# Nanobody mutations at a glycosyl hydrolase family 36 protein interface

The target was a glycosyl hydrolase family 36 C-terminal domain-containing protein.

Target sequence: MMGTLGIGSNLNEWSDEWIEQSGEFIGQYKGIRHLVQFGRQFRLTALRHKGVTAVQYSNTEGSDHVLFAFLHSQKLGEPLPRLRLAGLQADKSYLIEELGLSVSGRALMNIGVELPLRGDFDSLVYRIREQV

Starting nanobody, numbered sequentially: QVQLQESGGGLVQAGGSLRLSCAASGRSVSNIEVGWYRQAPGKERELVATIFVNGNTKYADSVRGRFTIARDNAKNTVYLQMNSLNPEDTAVYYCNAGDYWPETLSFPSYWGQGTQVTVSS

Predicted starting complex, target first:
Amino acid sequence: MMGTLGIGSNLNEWSDEWIEQSGEFIGQYKGIRHLVQFGRQFRLTALRHKGVTAVQYSNTEGSDHVLFAFLHSQKLGEPLPRLRLAGLQADKSYLIEELGLSVSGRALMNIGVELPLRGDFDSLVYRIREQV
Amino acid sequence: QVQLQESGGGLVQAGGSLRLSCAASGRSVSNIEVGWYRQAPGKERELVATIFVNGNTKYADSVRGRFTIARDNAKNTVYLQMNSLNPEDTAVYYCNAGDYWPETLSFPSYWGQGTQVTVSS
């Protein structure tokens, strides 16, 4: 459960596992830990997909976000999960760093973005930053 | 319209190494997400490794530490270096590229034909 009082300890568990896997992850965690520790949390629901757990952390200004997504089950032939993000500013442009994709906050919140999660227990972390 | 061609598969003894190549055309490999997947007979296709546009990578737990994904922008090719192979790595290996459609935020993907890897004991 990544909801209320327990979320920090659950995410810390994910963070520790993520850090243990590589030094690359250590660098990535250091860049996002302020969002995880002090940011606003949004629990996201995948459109027409039950097997995804997703949480977003955002700074107060809505300019810096991180998305964690974990696929715990997927049926054969099931389409990719699509997530609508939260807490963005509709008229601002955002870069999804892992994809090199620039897109409006309006599109991310209203259309949502398909995630390339394929196979059980796949996961991703996307950094979404406002472009100035 | 990304076209992908895998190569480098073959027969190898346990403990050996192979390097698979995925040559892309229609898009630069620096601008798309590229991944390797594998499918053994009677099993579902599973992720092996992915390289993202920003250079971040991810690996299936079963291959972590043994396989390395890398891209060569000059040759427009993504490689999968496979070390310490065992018979459980026997499968057809497929290259997949994701070419994001910004108007719909959809992730259509394109598959190669596959290359057979067989690891004998």
């Amino acid at each position: 459960m990544m909801g209320t009082l327990g979320i920090g300890s659950n995410l810390n568990e994910w963070s520790d596992e993520w850090i243990e896997q590589s030094g690359e992850f250590i660098g990535q965690y250091k860049g996002i830990r302020h969002l995880v520790q002090f940011g606003r949390q949004f629990r996201l629901t995948a459109l027409r997909h039950k097997g995804v757990t997703a949480v977003q952390y955002s700074n107060t200004e809505g300019s810096d976000h991180v998305l964690f997504a974990f696929l715990h089950s997927q049926k054969l032939g099931e389409p990719l999960p699509r997530l609508r993000l939260a807490g963005l500013q509709a008229d601002k442009s955002y870069l999804i760093e892992e994809l090199g994709l620039s897109v409006s906050g309006r599109a991310l919140m209203n259309i949502g973005v398909e995630l390339p999660l394929r196979g059980d227990f796949d996961s991703l972390v996307y950094r979404i930053r406002e472009q100035v | 319209q990304v076209q992908l061609q895998e190569s480098g598969g073959g027969l190898v003894q346990a403990g050996g190494s192979l390097r698979l190549s995925c040559a892309a055309s229609g898009r630069s490999v620096s601008n798309i997400e590229v991944g390797w997947y594998r499918q053994a007979p009677g099993k579902e296709r599973e992720l092996v490794a992915t390289i993202f546009v920003n250079g971040n990578t991810k690996y299936a737990d079963s291959v972590r530490g043994r396989f390395t994904i890398a891209r060569d922008n000059a040759k427009n090719t993504v490689y999968l270096q496979m070390n310490s192979l065992n018979p459980e790595d026997t499968a057809v290996y497929y290259c997949n590229a994701g070419d994001y459609w910004p108007e719909t935020l959809s992730f259509p993907s394109y598959w190669g034909q596959g290359t057979q890897v067989t690891v004998s004991s």

All structures and binding effects described here were predicted by computation, and none was measured.

## Valine 53 to isoleucine

In the nanobody's CDR2, Val53 lay against target Leu99 and shared a backbone hydrogen bond with target Glu98. Isoleucine reduced predicted binding, and the starting design remained the running best. The mutant could not be placed reliably, perhaps because the site lacked room for another carbon.

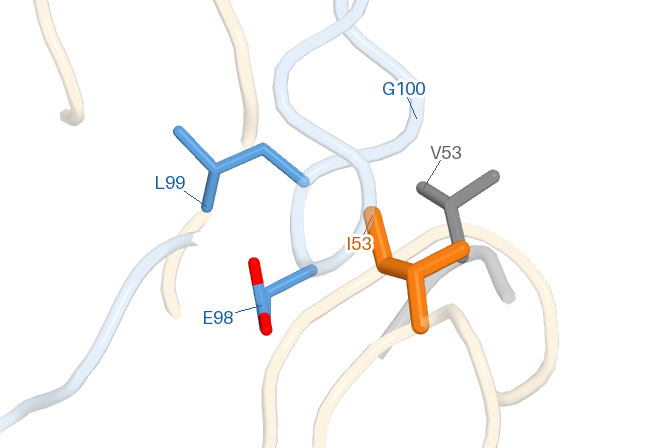
Valine 53 to isoleucine, with the old side chain gray, the new one orange, and target Glu98, Leu99 and Gly100 blue. Throughout, dashed lines are the polar contacts of just the one model drawn; some don't hold up in repeat predictions, and the text doesn't count them.

## Asparagine 56 to arginine and tyrosine 100 to leucine

Asn56 in CDR2 grazed target Glu24, Gln28 and Glu98. Tyr100 in CDR3 contacted target Leu99, Leu101 and Val113 and hydrogen-bonded to the Glu114 backbone. Predicted binding was essentially unchanged, and the pair was not kept.

Arg56 formed salt bridges with target Glu24 and Glu98 and hydrogen bonds to Gln28 and the Val125 backbone. Leu100 retained only the target leucines, so gains at one site may have offset losses at the other.

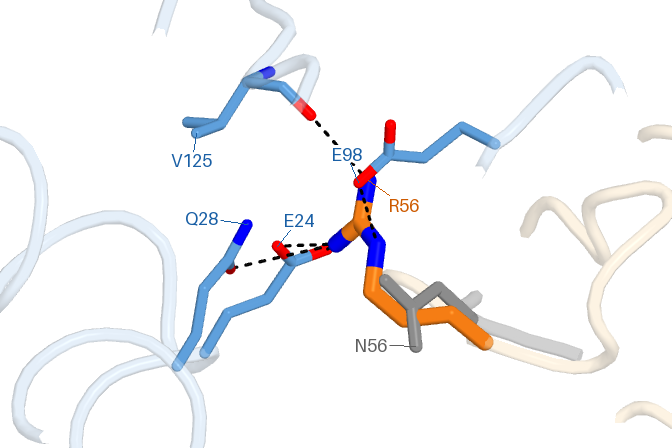
Asparagine 56 to arginine, with target Glu24, Gln28, Glu98 and Val125.

## Leucine 105 to glutamine

Leu105 in CDR3 nestled among target Val103, Ala107, Leu108, Gly112 and Val113, its backbone bonding to Arg82 and Glu114. Glutamine was expected to hurt binding and was dropped. No dependable complex emerged, but a polar amide probably suited this hydrophobic patch poorly.

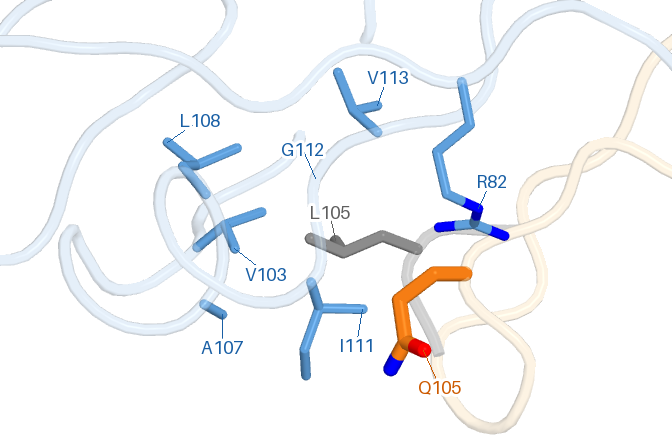
Leucine 105 to glutamine, with target residues including Val103, Ala107, Leu108 and Val113.

## Lysine 58 to tyrosine and leucine 105 to proline

Lys58 in CDR2 formed a salt bridge with target Asp122, while Leu105 occupied the hydrophobic patch. Predicted binding fell for the double mutant, which was set aside. Its placement was uncertain. Tyrosine lacks lysine's charge, and proline cannot donate a backbone hydrogen bond, so either could have contributed.

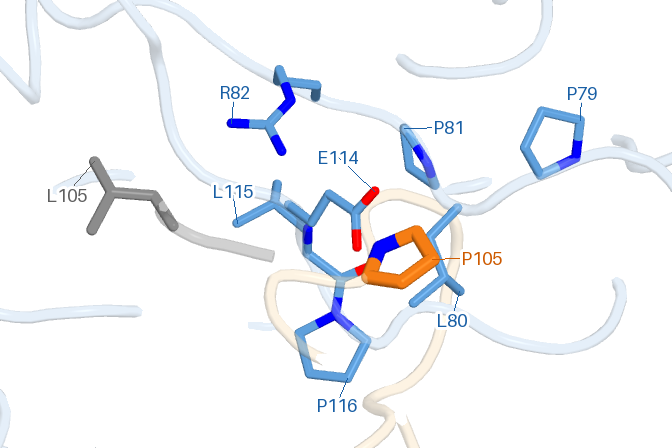
Leucine 105 to proline, overlaid on the earlier pose, with target Pro79 to Arg82 and Glu114 to Pro116.

## Valine 53 to histidine

Histidine replaced the CDR2 valine beside target Glu98 and Leu99. Predicted binding was reduced, so valine stayed. There was no trustworthy pose, although the results for both isoleucine and histidine suggested that larger side chains fitted poorly here.

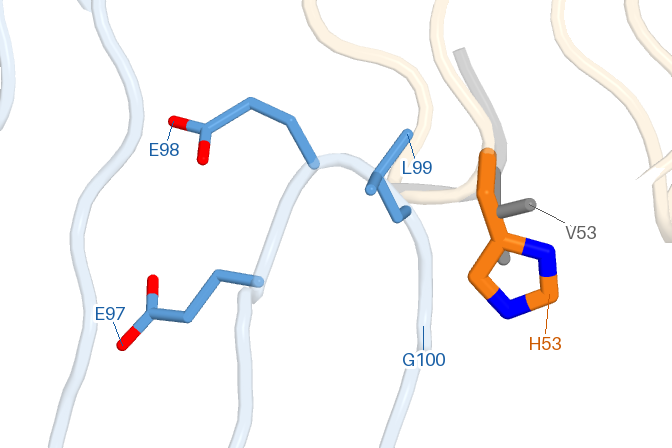
Valine 53 to histidine, with target Glu97, Glu98, Leu99 and Gly100.

## Asparagine 54 to histidine

Asn54 in CDR2 rested against target Glu97 and Glu98. The mutation to histidine was expected to hurt and was not retained. The ring may have been too bulky, but the modelled complex was too uncertain to show this.

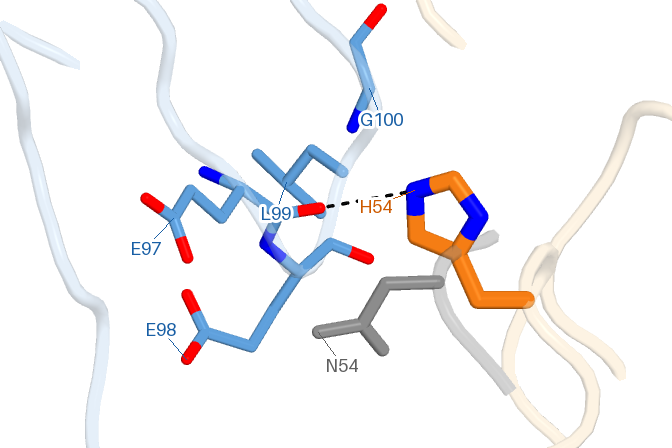
Asparagine 54 to histidine, with target Glu97, Glu98, Leu99 and Gly100.

## Asparagine 54 to lysine and proline 102 to tyrosine

This mutant altered Asn54, beside the same target glutamates, and CDR3 Pro102, which brushed target Leu101. With predicted binding reduced, the running best stood. No reliable contacts were available to interpret. Any attraction between lysine and the glutamates may have been outweighed by poor fit or the loss of proline's rigidity.

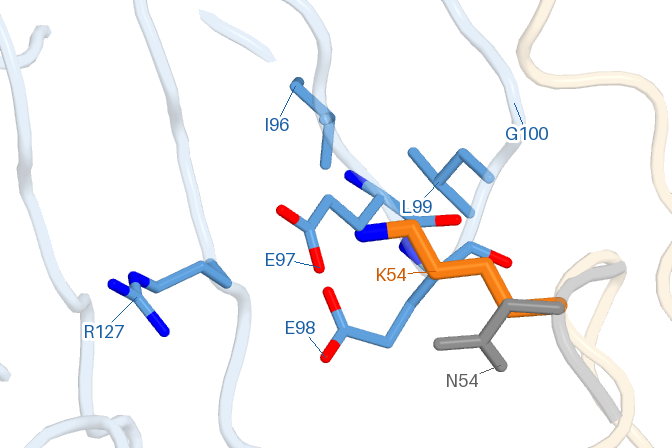
Asparagine 54 to lysine, overlaid on the earlier pose, with target Ile96 to Gly100 and Arg127.

## Phenylalanine 107 to valine

Phe107 in CDR3 touched target Leu80 and Pro116, and its backbone hydrogen-bonded to Glu114. Valine greatly improved predicted binding, and this mutant became the running best.

Val107 kept that bond and lay against target Glu114 and Pro116, giving up Leu80. Nanobody Trp111 gained contact with target Arg118, while nanobody Leu105 lost its bond to target Arg82. The compact, branched side chain probably let the loop settle more comfortably along the target.

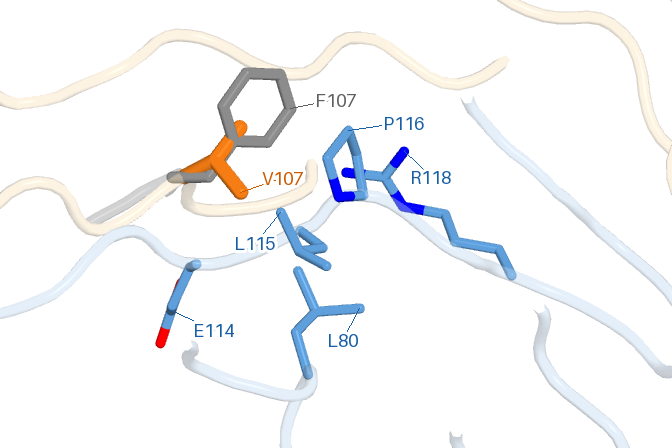
Phenylalanine 107 to valine, with target Leu80, Glu114, Leu115, Pro116 and Arg118.

## Tyrosine 100 to isoleucine and valine 107 to threonine

Tyr100 now contacted target Leu99, Leu101, Val113 and Glu114, and Val107 met target Glu114 and Pro116. Mutating both left predicted binding about the same, and neither change was carried forward.

Ile100 held only the target leucines and lost tyrosine's hydrogen bond to the Glu114 backbone. Thr107 added its own bond to that backbone but lost valine's packing. These changes may have roughly cancelled.

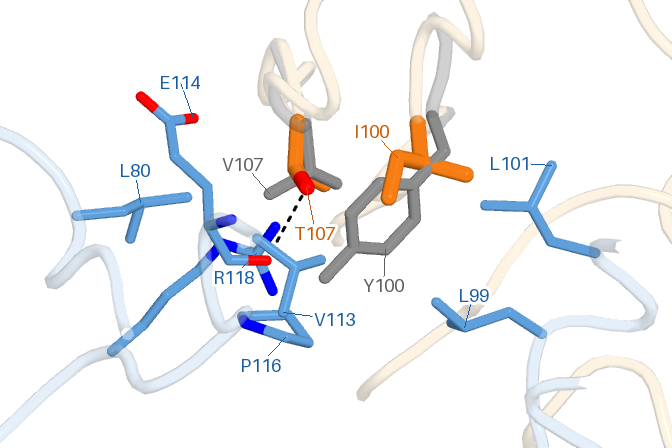
Tyrosine 100 to isoleucine and valine 107 to threonine, with target residues including Leu99, Leu101, Glu114 and Pro116.

## Valine 34 to threonine and proline 108 to threonine

Neither Val34 in CDR1 nor Pro108 in CDR3 touched the target consistently. Together, the threonines were expected to help binding, and both entered the running best. They made no lasting target contact either, so contacts did not explain the gain. An effect on loop shape was possible.

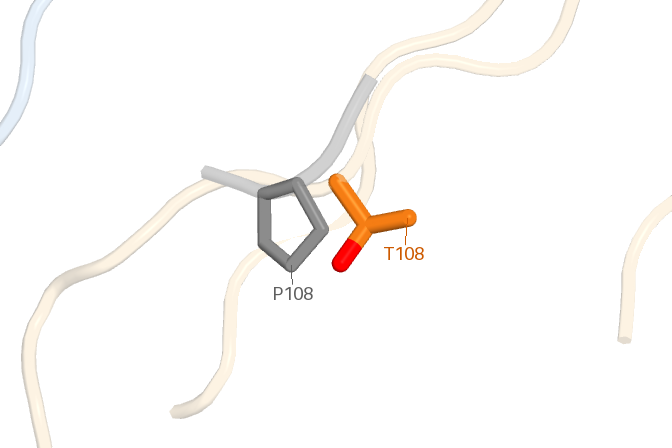
Proline 108 to threonine, with no target residue near enough to draw.

## Alanine 97 to arginine

Ala97, at the base of CDR3, made only glancing contact with target Arg118. Arginine lowered predicted binding and was discarded.

Arg97 found no stable partner on the target. Nanobody Ile32 and Leu105 gained hydrophobic contacts, but Tyr100 lost its hold on target Glu114, and Pro102 left target Leu101. The long side chain may have disturbed CDR3 indirectly.

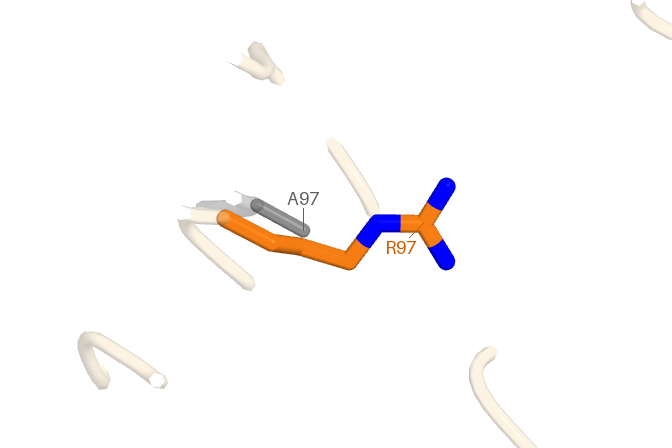
Alanine 97 to arginine, with no target residue within drawing range.

## Phenylalanine 52 to glutamine

The ring of Phe52 in CDR2 lay against target Glu98 and Tyr126. Predicted binding was reduced with glutamine, so phenylalanine was retained.

Gln52 reached target Glu98 but not Tyr126. Nanobody Asn56 also lost a hydrogen bond to target Glu98, and nanobody Glu33 and Asn96 parted from target Arg118. The ring probably both supplied packing and helped position the nanobody.

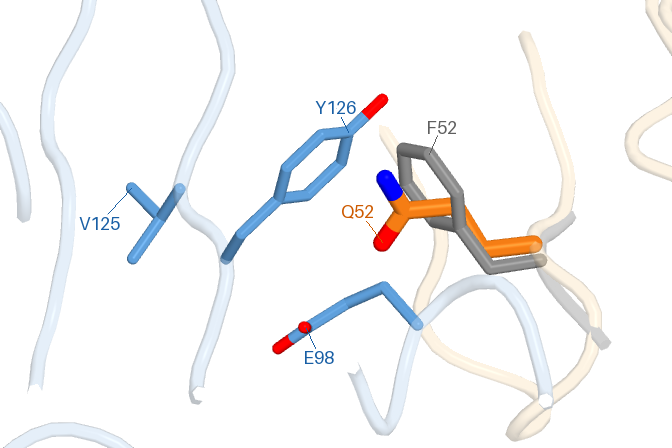
Phenylalanine 52 to glutamine, with target Glu98, Val125 and Tyr126.

## Tyrosine 100 to isoleucine and serine 109 to arginine

In CDR3, Tyr100 spanned target Leu99, Leu101, Val113 and Glu114, while Ser109 hydrogen-bonded to target Arg118. The combined mutations were expected to hurt and were not adopted.

Ile100 again kept only the leucine contacts. Arg109 bonded to the target's Pro116 backbone but brought positive charge near its Arg118, which lost a salt bridge with nanobody Glu33. Repulsion was a plausible cause, though neither mutation was tested alone.

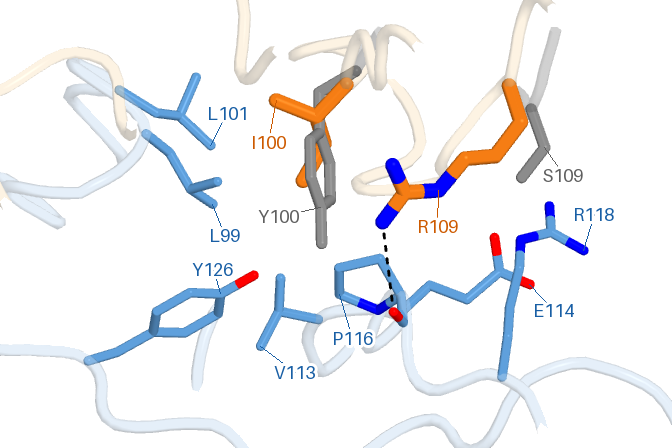
Tyrosine 100 to isoleucine and serine 109 to arginine, with target residues including Leu99, Leu101, Pro116 and Arg118.

## Tyrosine 100 to asparagine

Asparagine replaced the tyrosine that covered target Leu99, Leu101 and Val113 and bonded to the Glu114 backbone. Predicted binding dropped sharply, leaving the running best in place. The mutant had no well-defined pose. Because leucine and isoleucine had been tolerated in some double mutants, the loss of hydrophobic bulk seemed the likeliest reason.

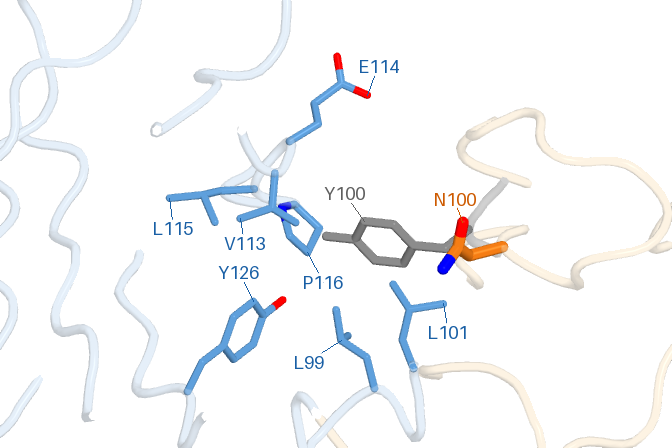
Tyrosine 100 to asparagine, overlaid on the earlier pose, with target residues including Leu99, Leu101, Val113 and Glu114.

## Asparagine 56 to leucine and glycine 98 to arginine

Asn56 in CDR2 hydrogen-bonded to target Glu98, and Gly98 in CDR3 scarcely reached target Arg118. Predicted binding was improved, making this mutant the running best.

Leu56 settled against target Gln28 and Tyr29, while Arg98 contacted target Pro116 and bonded to its backbone. The nanobody shifted, gaining contacts with target Phe25, Gln28 and Gly100, while its Glu33 and Tyr37 released target Arg118. Broader contact with the target helix bearing Gln28 may have helped, but neither mutation could be credited separately.

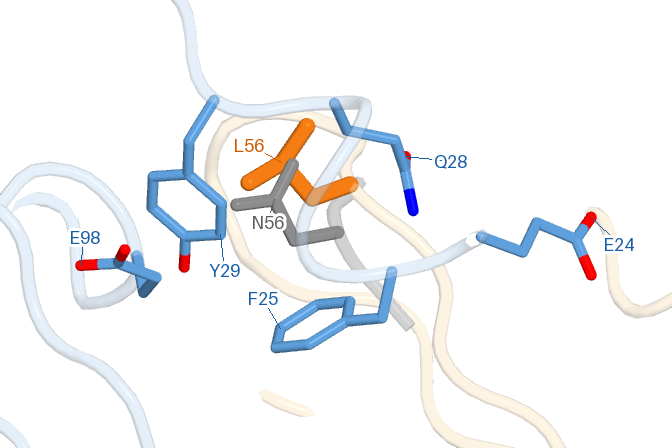
Asparagine 56 to leucine, with target Glu24, Phe25, Gln28, Tyr29 and Glu98.

## Final design and target preferences

The best design overall carried Thr34, Leu56, Arg98, Val107 and Thr108, and its predicted binding was greatly improved over the start.

Final sequence: QVQLQESGGGLVQAGGSLRLSCAASGRSVSNIETGWYRQAPGKERELVATIFVNGLTKYADSVRGRFTIARDNAKNTVYLQMNSLNPEDTAVYYCNARDYWPETLSVTSYWGQGTQVTVSS

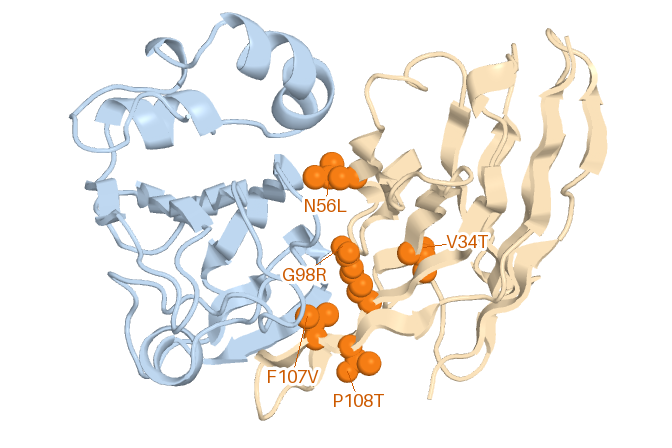
The final complex, with the target pale blue, the nanobody pale orange and side chains differing from the start as orange spheres.

In CDR3, the predictions favored hydrophobic bulk at position 100 against target Leu99 and Leu101, leucine at 105 in the patch around target Val103 and Leu108, and compact valine at 107 beside target Pro116. Backbone hydrogen bonds to target Glu114 and Glu98 anchored CDR3 and CDR2, respectively. In CDR2, the predictions favored aromatic Phe52 and modestly sized Val53 and Asn54. Nanobody Leu56 with Arg98, and Thr34 with Thr108, were supported only as pairs.

The predictions disfavored polar amides at nanobody positions 52, 100 and 105, larger residues at 53 and 54, arginine at 97 and, less certainly, positive charge at 109 beside target Arg118.